# A minibinder against a Streptosporangiaceae mRNA interferase

A tryptophan on a strand of the target, an mRNA interferase from Streptosporangiaceae, offers a broad aromatic face beside loops with exposed backbone. A 67-residue minibinder meets this site with two helices. All structures and outcomes here are a model's predictions, plausible but untested by experiment.

Target: MLELRRGDIVYVFLHGRVGFERNDDHYVNGRPALVIQNDGGNSRRSQTIVATLTGARAYKNKPTQVLVGKEELGAGGKDSVIDCGDILTIDRRRINECMGVWASLSPSTMRAVDAALQKSLALPRTS

Starting binder: GIERLKRRAIRNLRKAERSTDPEEKAMPMNGARTFTEFILAELGKSVTDENVEALMGELAEEARRQQ

Modelled complex:
Amino acid sequence: MLELRRGDIVYVFLHGRVGFERNDDHYVNGRPALVIQNDGGNSRRSQTIVATLTGARAYKNKPTQVLVGKEELGAGGKDSVIDCGDILTIDRRRINECMGVWASLSPSTMRAVDAALQKSLALPRTS
Amino acid sequence: GIERLKRRAIRNLRKAERSTDPEEKAMPMNGARTFTEFILAELGKSVTDENVEALMGELAEEARRQQ
């Protein structure tokens, strides 16, 4: 199994076991998702918690959305939106281990994600 | 960079070659193809089936030489 840390981007299968679609379908390896579960949970549980990524065209300047540039996602990455309103608990077997950990987000991007999660979940600030 | 993508493509090609079950081969082969497409894009080359197959063939030969 991959070692998962909060802030990692992985590819996940979100629609049951249907096998792989055609090789020219960009969903054949699953969809990119951001690991948002704390690392205590990531190391101990058979499940993790993710927020899904979409293409940057889905950006609507919502406080629950975080833009992430292709530079941070690395070679082959696209400008993307982290949708902190689309949060899923998944079995770790849904993670495509052949794709591995695609990228790991910077601390500054993860601070933006934290703020977006607070908005999405109506969490109070820690003051 | 491109070298990280090549290493990931080669790792997947080796995994596919070690697999004897066609279903076990599919996931690493799909991964290898995706990393190959990313390499072509980074090199500014057209991401066509022909270009992908050619580059994947080169990477597969490299993977076998390293086994």

Binder helix 1 hydrogen-bonds to the target's backbone between C98 and W102, while helix 2 covers target V28, N29, M99 and the A75/G76 loop. Mutations are always in the binder, and each variant is compared with the parent sequence, the best design up to that point.

## K15V/M27F

Predicted affinity falls sharply with K15V/M27F. In the parent, K15 on helix 1 and M27 on helix 2 both touch target C98, and M27 also meets N96. The variant has no reliable placement. Valine may be too short, or phenylalanine too rigid, to replace these flexible chains.

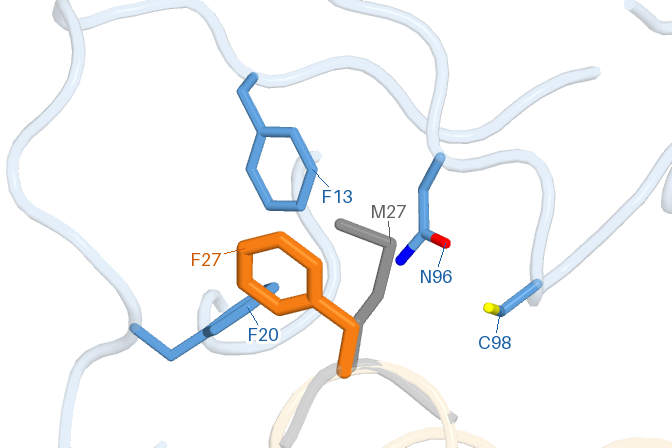
M27F overlaid on the parent's pose near target F13, N96 and C98, with the old side chain gray, the new one orange and target residues blue. Only one of the repeated predictions is pictured each time, with dashes for its possible hydrogen bonds; only those that persist from model to model count as bonds in the text.

## R4H/L5Y

R4H/L5Y ranks much lower. On helix 1, R4 hydrogen-bonds to the backbone of target V101 and W102, and L5 lies against A75 and W102. The model cannot settle the variant's position. Histidine lacks arginine's reach, and tyrosine may crowd the tryptophan.

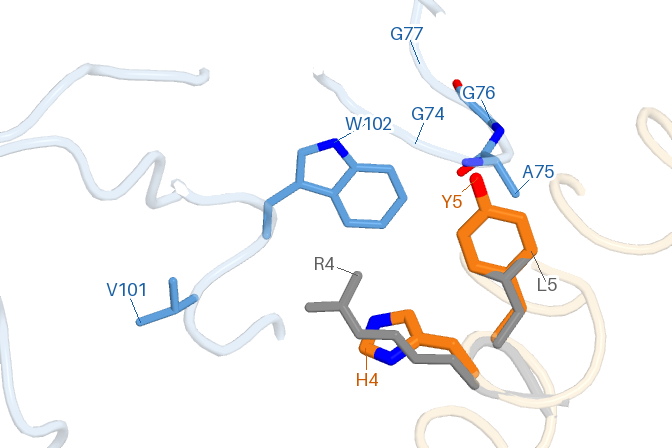
R4H/L5Y overlaid on the parent's pose near target A75, V101 and W102.

## R4V/N30Y

R4V/N30Y is far less likely to bind, by the model. Valine's side chain cannot make R4's hydrogen bonds, and tyrosine adds bulk where N30 of helix 2 rests on target V28. Either could explain the uncertain docking.

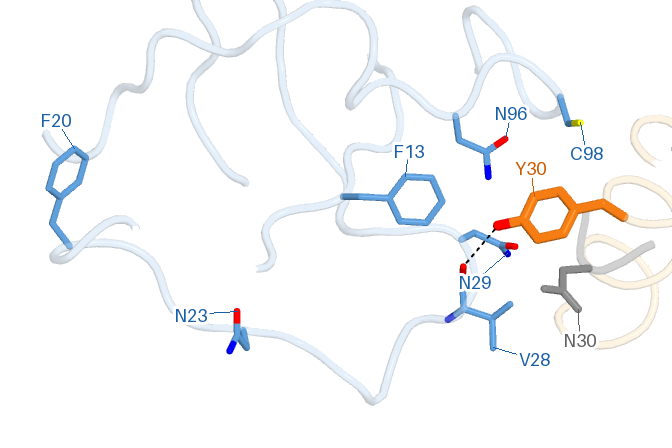
N30Y near target F20, V28 and N29.

## L5T/N30D

Predicted affinity is lower for L5T/N30D. Threonine shortens the side chain facing target A75 and W102, while aspartate puts a charge beside nonpolar V28. With no dependable pose, their effects cannot be separated.

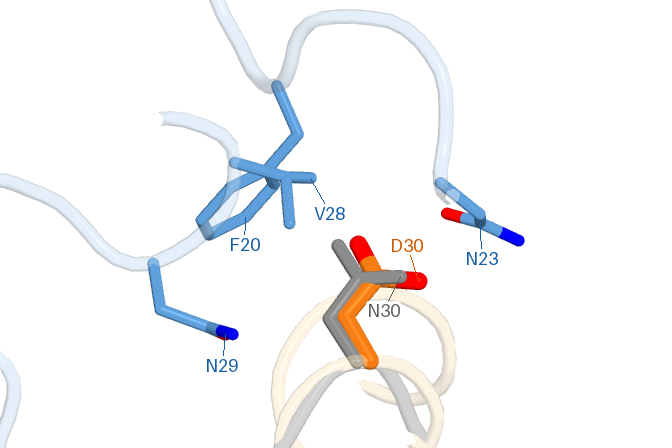
N30D overlaid on the parent's pose near target V28 and N29.

## M27Y/G31Y

M27Y/G31Y is expected to hurt badly. Binder G31 sits close enough to hydrogen-bond to target N29 through its backbone, and M27 touches N96 and C98. Two aromatic rings probably overfill this space, and no convincing complex emerges.

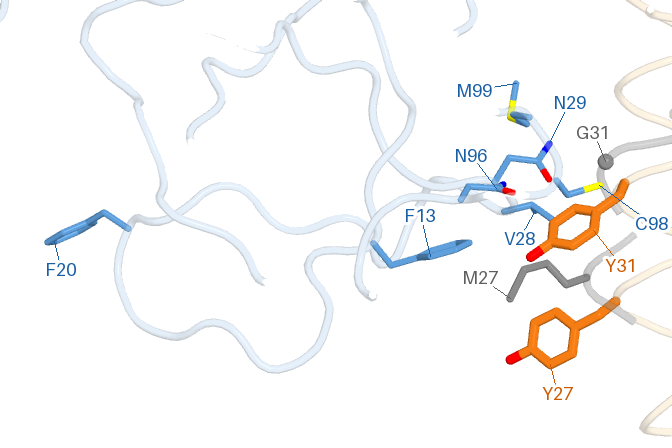
M27Y/G31Y near target N29, N96, C98 and M99.

## M27F/N30Q

The M27F/N30Q variant ranks far below the parent. It stiffens the side chain against target N96 and C98 and lengthens the amide against V28. Its placement is unresolved, so contacts do not reveal which matters.

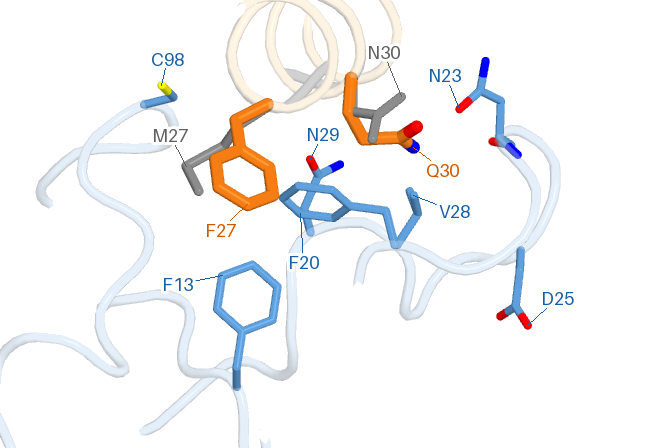
M27F/N30Q overlaid on the parent's pose near target V28, N29 and C98.

## R8D/N30T

With R8D/N30T, predicted affinity falls. R8 on helix 1 hydrogen-bonds to the backbone of target M99 and V101, whereas aspartate is short and cannot donate to carbonyls. Threonine also adds a branch beside V28. Neither can be assessed in a trustworthy pose.

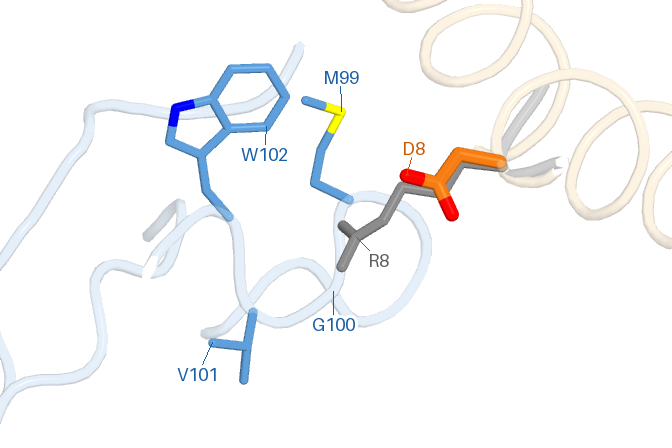
R8D overlaid on the parent's pose near target M99 and V101.

## N12Q/N30L

N12Q/N30L has much lower predicted affinity. N12 on helix 1 both touches target C98 and hydrogen-bonds to its backbone, a geometry that glutamine may overshoot. Leucine looks compatible with target V28, yet the pair docks unreliably.

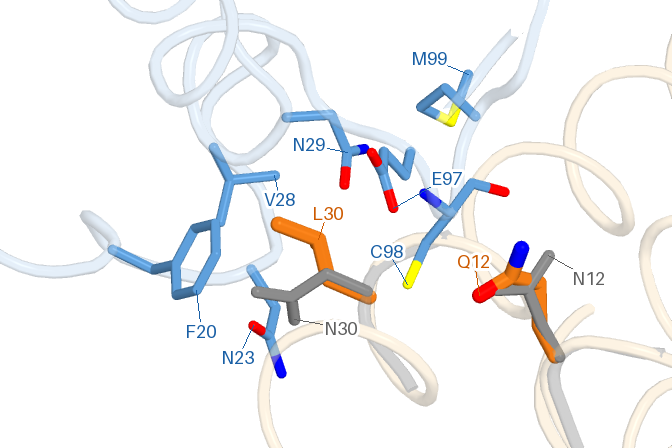
N12Q/N30L overlaid on the parent's pose near target V28 and C98.

## N30M/F38E

The model makes N30M/F38E far less likely to bind. F38 on helix 2 covers target G76 and W102, so glutamate plausibly trades useful nonpolar contact for a poorly solvated charge. Methionine lengthens the side chain by V28, and the variant finds no clear position.

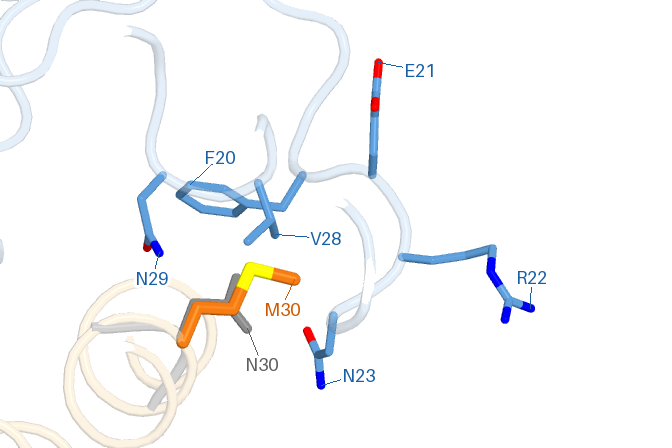
N30M overlaid on the parent's pose near target V28 and N29.

## N30M/E42L

Predicted affinity drops steeply for N30M/E42L. E42 on helix 2 touches target A75 and hydrogen-bonds to the G76 backbone, a bond leucine's side chain cannot make. The docking is doubtful, and methionine beside V28 may also contribute.

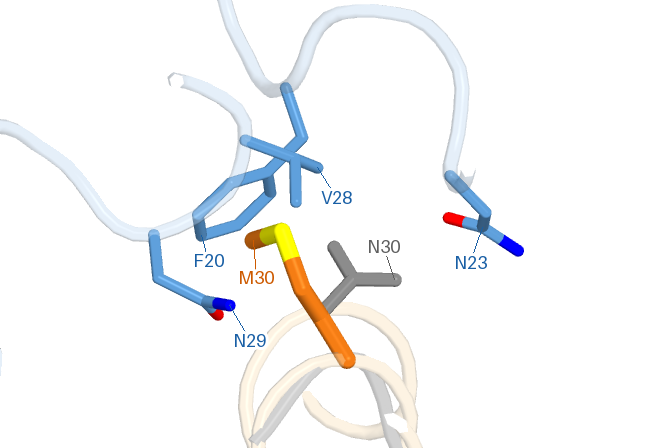
N30M overlaid on the parent's pose near target F20, V28 and N29.

## L5T/A41E

Predicted affinity rises sharply with L5T/A41E, which becomes the parent sequence. Where L5 lay against target A75 and W102, T5 only grazes A75. A41 on helix 2 had no consistent contact, while E41 brushes target G76 and K78. Binder F38 gains contact with A75 as E42's hold on it fades, and R8 loses its bond to the M99 backbone.

These light contacts do not fully explain so large a gain. An acid near K78 may add attraction, and the smaller threonine may let the helices reseat. L5T ranks lower when paired with N30D, so its effect alone is unknown.

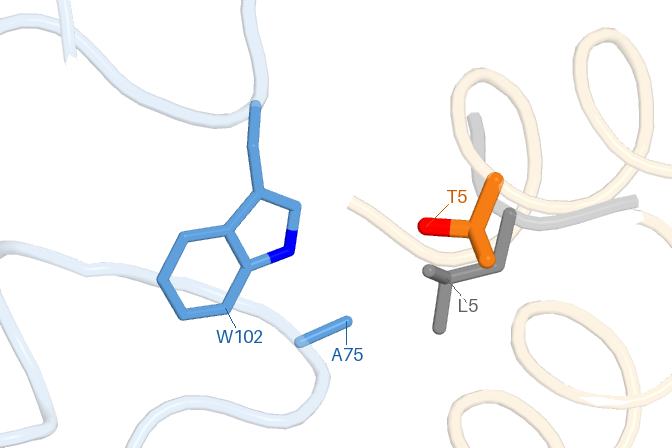
L5T beside target A75 and W102.

## P28L/G31L

P28L/G31L ranks far lower than the new parent. On helix 2, P28 rests against target C98, and G31 now only skims N29 and M99. Two leucines may force the surfaces apart, consistent with the lack of a settled pose.

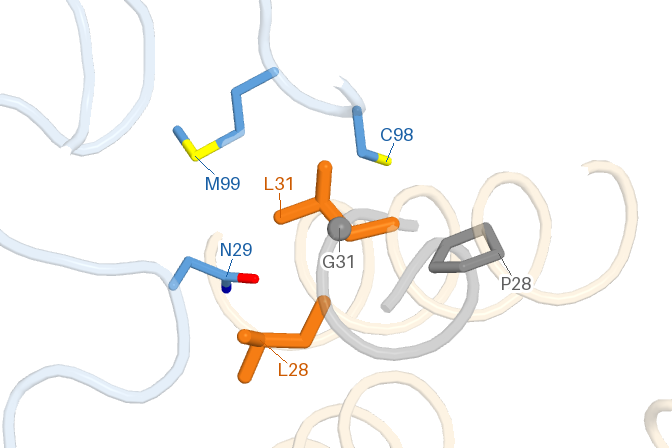
P28L/G31L near target N29, C98 and M99.

## G31R/E42K

G31R/E42K is expected to hurt considerably. Arginine puts a long, charged chain in the narrow space by target N29 and M99. Lysine reverses the charge of a residue that grazes A75, perhaps repelling nearby K78. The model places the variant poorly.

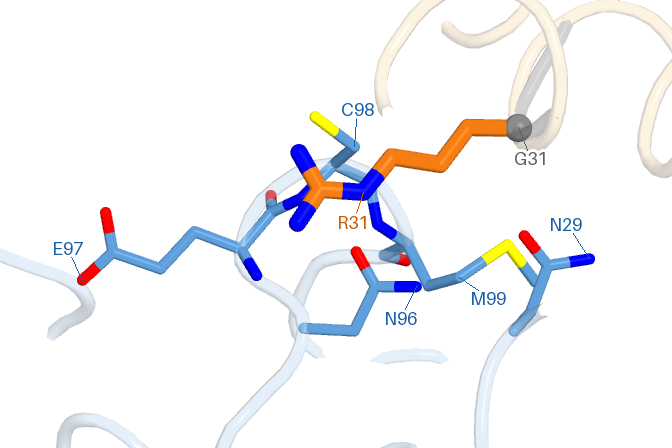
G31R overlaid on the parent's pose near target N29, C98 and M99.

## K6E/M27F

For K6E/M27F, predicted affinity is much lower. K6 on helix 1 has no lasting target contact, while M27 now touches target F13, N96 and C98. The uncertain docking points toward phenylalanine, which accompanies a large loss in all three pairings, although K6E could act indirectly.

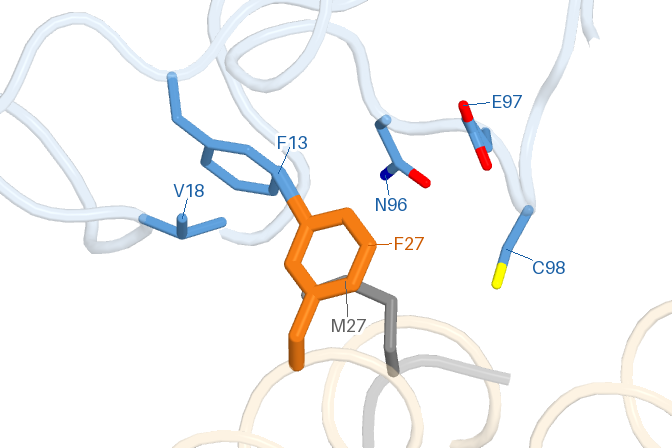
M27F near target F13, N96 and C98.

## R4Y/T34S

R4Y/T34S falls far down the ranking, with no credible complex. Tyrosine is unlikely to reproduce R4's bonds to the target's V101 and W102 backbone. T34 on helix 2 hydrogen-bonds to target N29 and touches M99, and serine keeps its hydroxyl but loses the methyl.

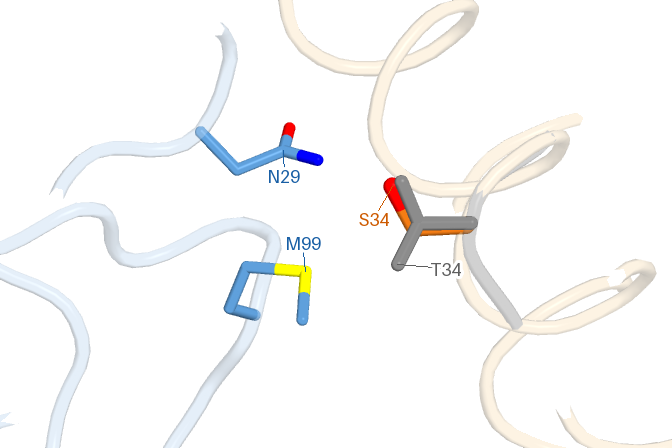
T34S overlaid on the parent's pose near target N29 and M99.

## R8S/F35V

R8S/F35V is much less likely to bind, by the model. R8 bonds to the target's V101 backbone and lies along W102, while F35 on helix 2 covers M99. Both replacements are smaller and probably leave gaps, though no firm pose shows this.

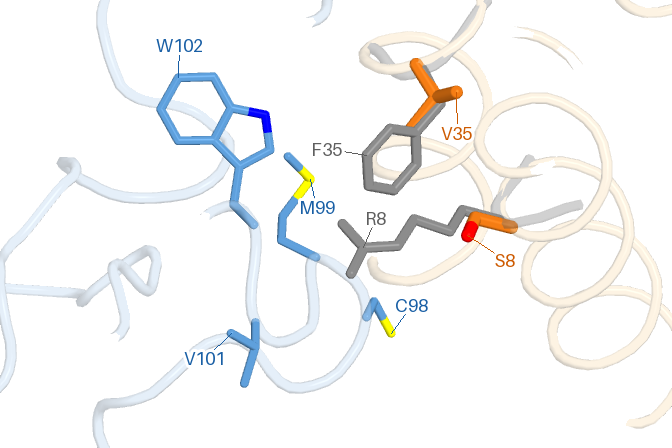
R8S/F35V overlaid on the parent's pose near target M99, V101 and W102.

## N30Q/F35V

A large fall in predicted affinity follows N30Q/F35V. The amide beside target V28 lengthens and the ring over M99 is lost, leaving the placement ambiguous. Each mutation also fares badly with another partner, so neither is singled out.

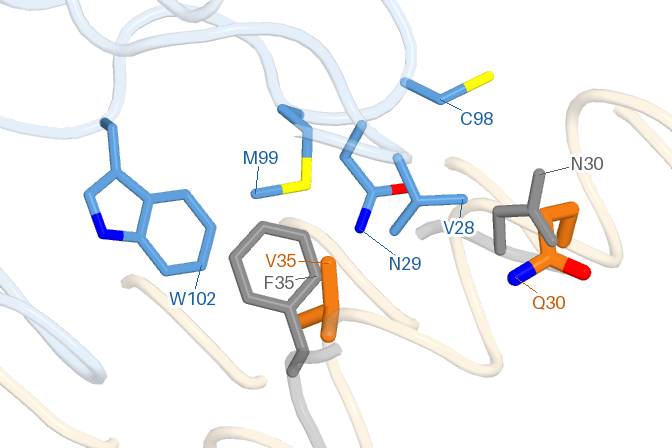
N30Q/F35V near target V28, N29 and M99.

## P28A/G31A

Predicted affinity is higher for P28A/G31A, and both mutations are kept. G31 only skimmed target N29 and M99, whereas A31 fits against C98 and M99. A28 touches C98 more lightly than proline did, and M27 loses its C98 contact.

A methyl at position 31 seems to fill a space too small for leucine, arginine or tyrosine. Alanine also favors helices more than glycine or proline does, so either mutation may help.

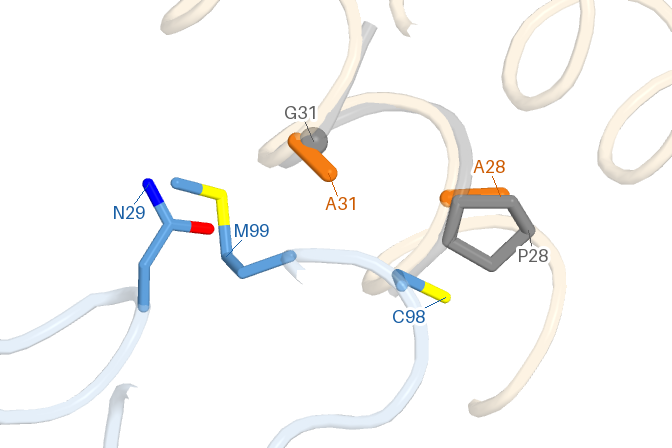
P28A/G31A near target N29, C98 and M99.

## L5T/P28A/G31A/A41E

The best design carries L5T/P28A/G31A/A41E and ranks far above the start. Its interface is confidently modelled and includes a salt bridge from binder E41 to target K78.

Final binder: GIERTKRRAIRNLRKAERSTDPEEKAMAMNAARTFTEFILEELGKSVTDENVEALMGELAEEARRQQ

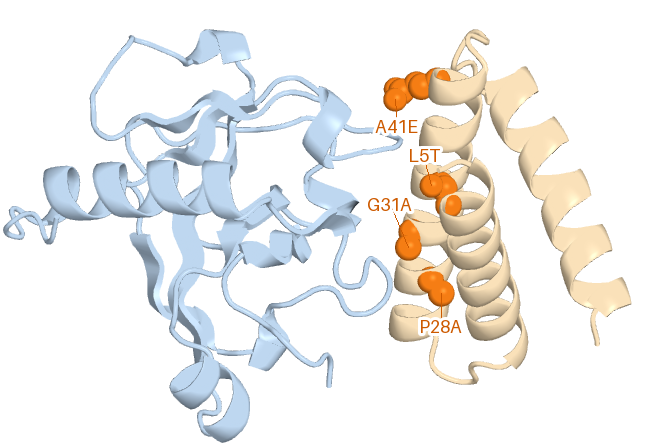
The final complex, with the target pale blue, the binder pale orange and side chains that differ from the start as orange spheres.

## What the target wants

Because mutations come in pairs, preferences at single positions are inferred. On binder helix 1, the predictions favor hydrogen-bond donors that reach the target's backbone: R4 to V101, R8 to V101 and W102, and N12 to C98, which K15 also touches.

On helix 2, they favor nonpolar cover from F35 over target M99, F38 over A75, G76 and W102, and flexible M27 against F13. Binder T34 supplies a hydroxyl for target N29, and N30 stays beside V28, where every variant replacing it ranks lower. Small residues at binder positions 5, 28 and 31 and an acid at 41, facing target K78, complete the preferred set.

The predictions argue against large side chains at binder position 31, aromatic rings at 27, and giving up the arginines at 4 and 8 or the phenylalanines at 35 and 38.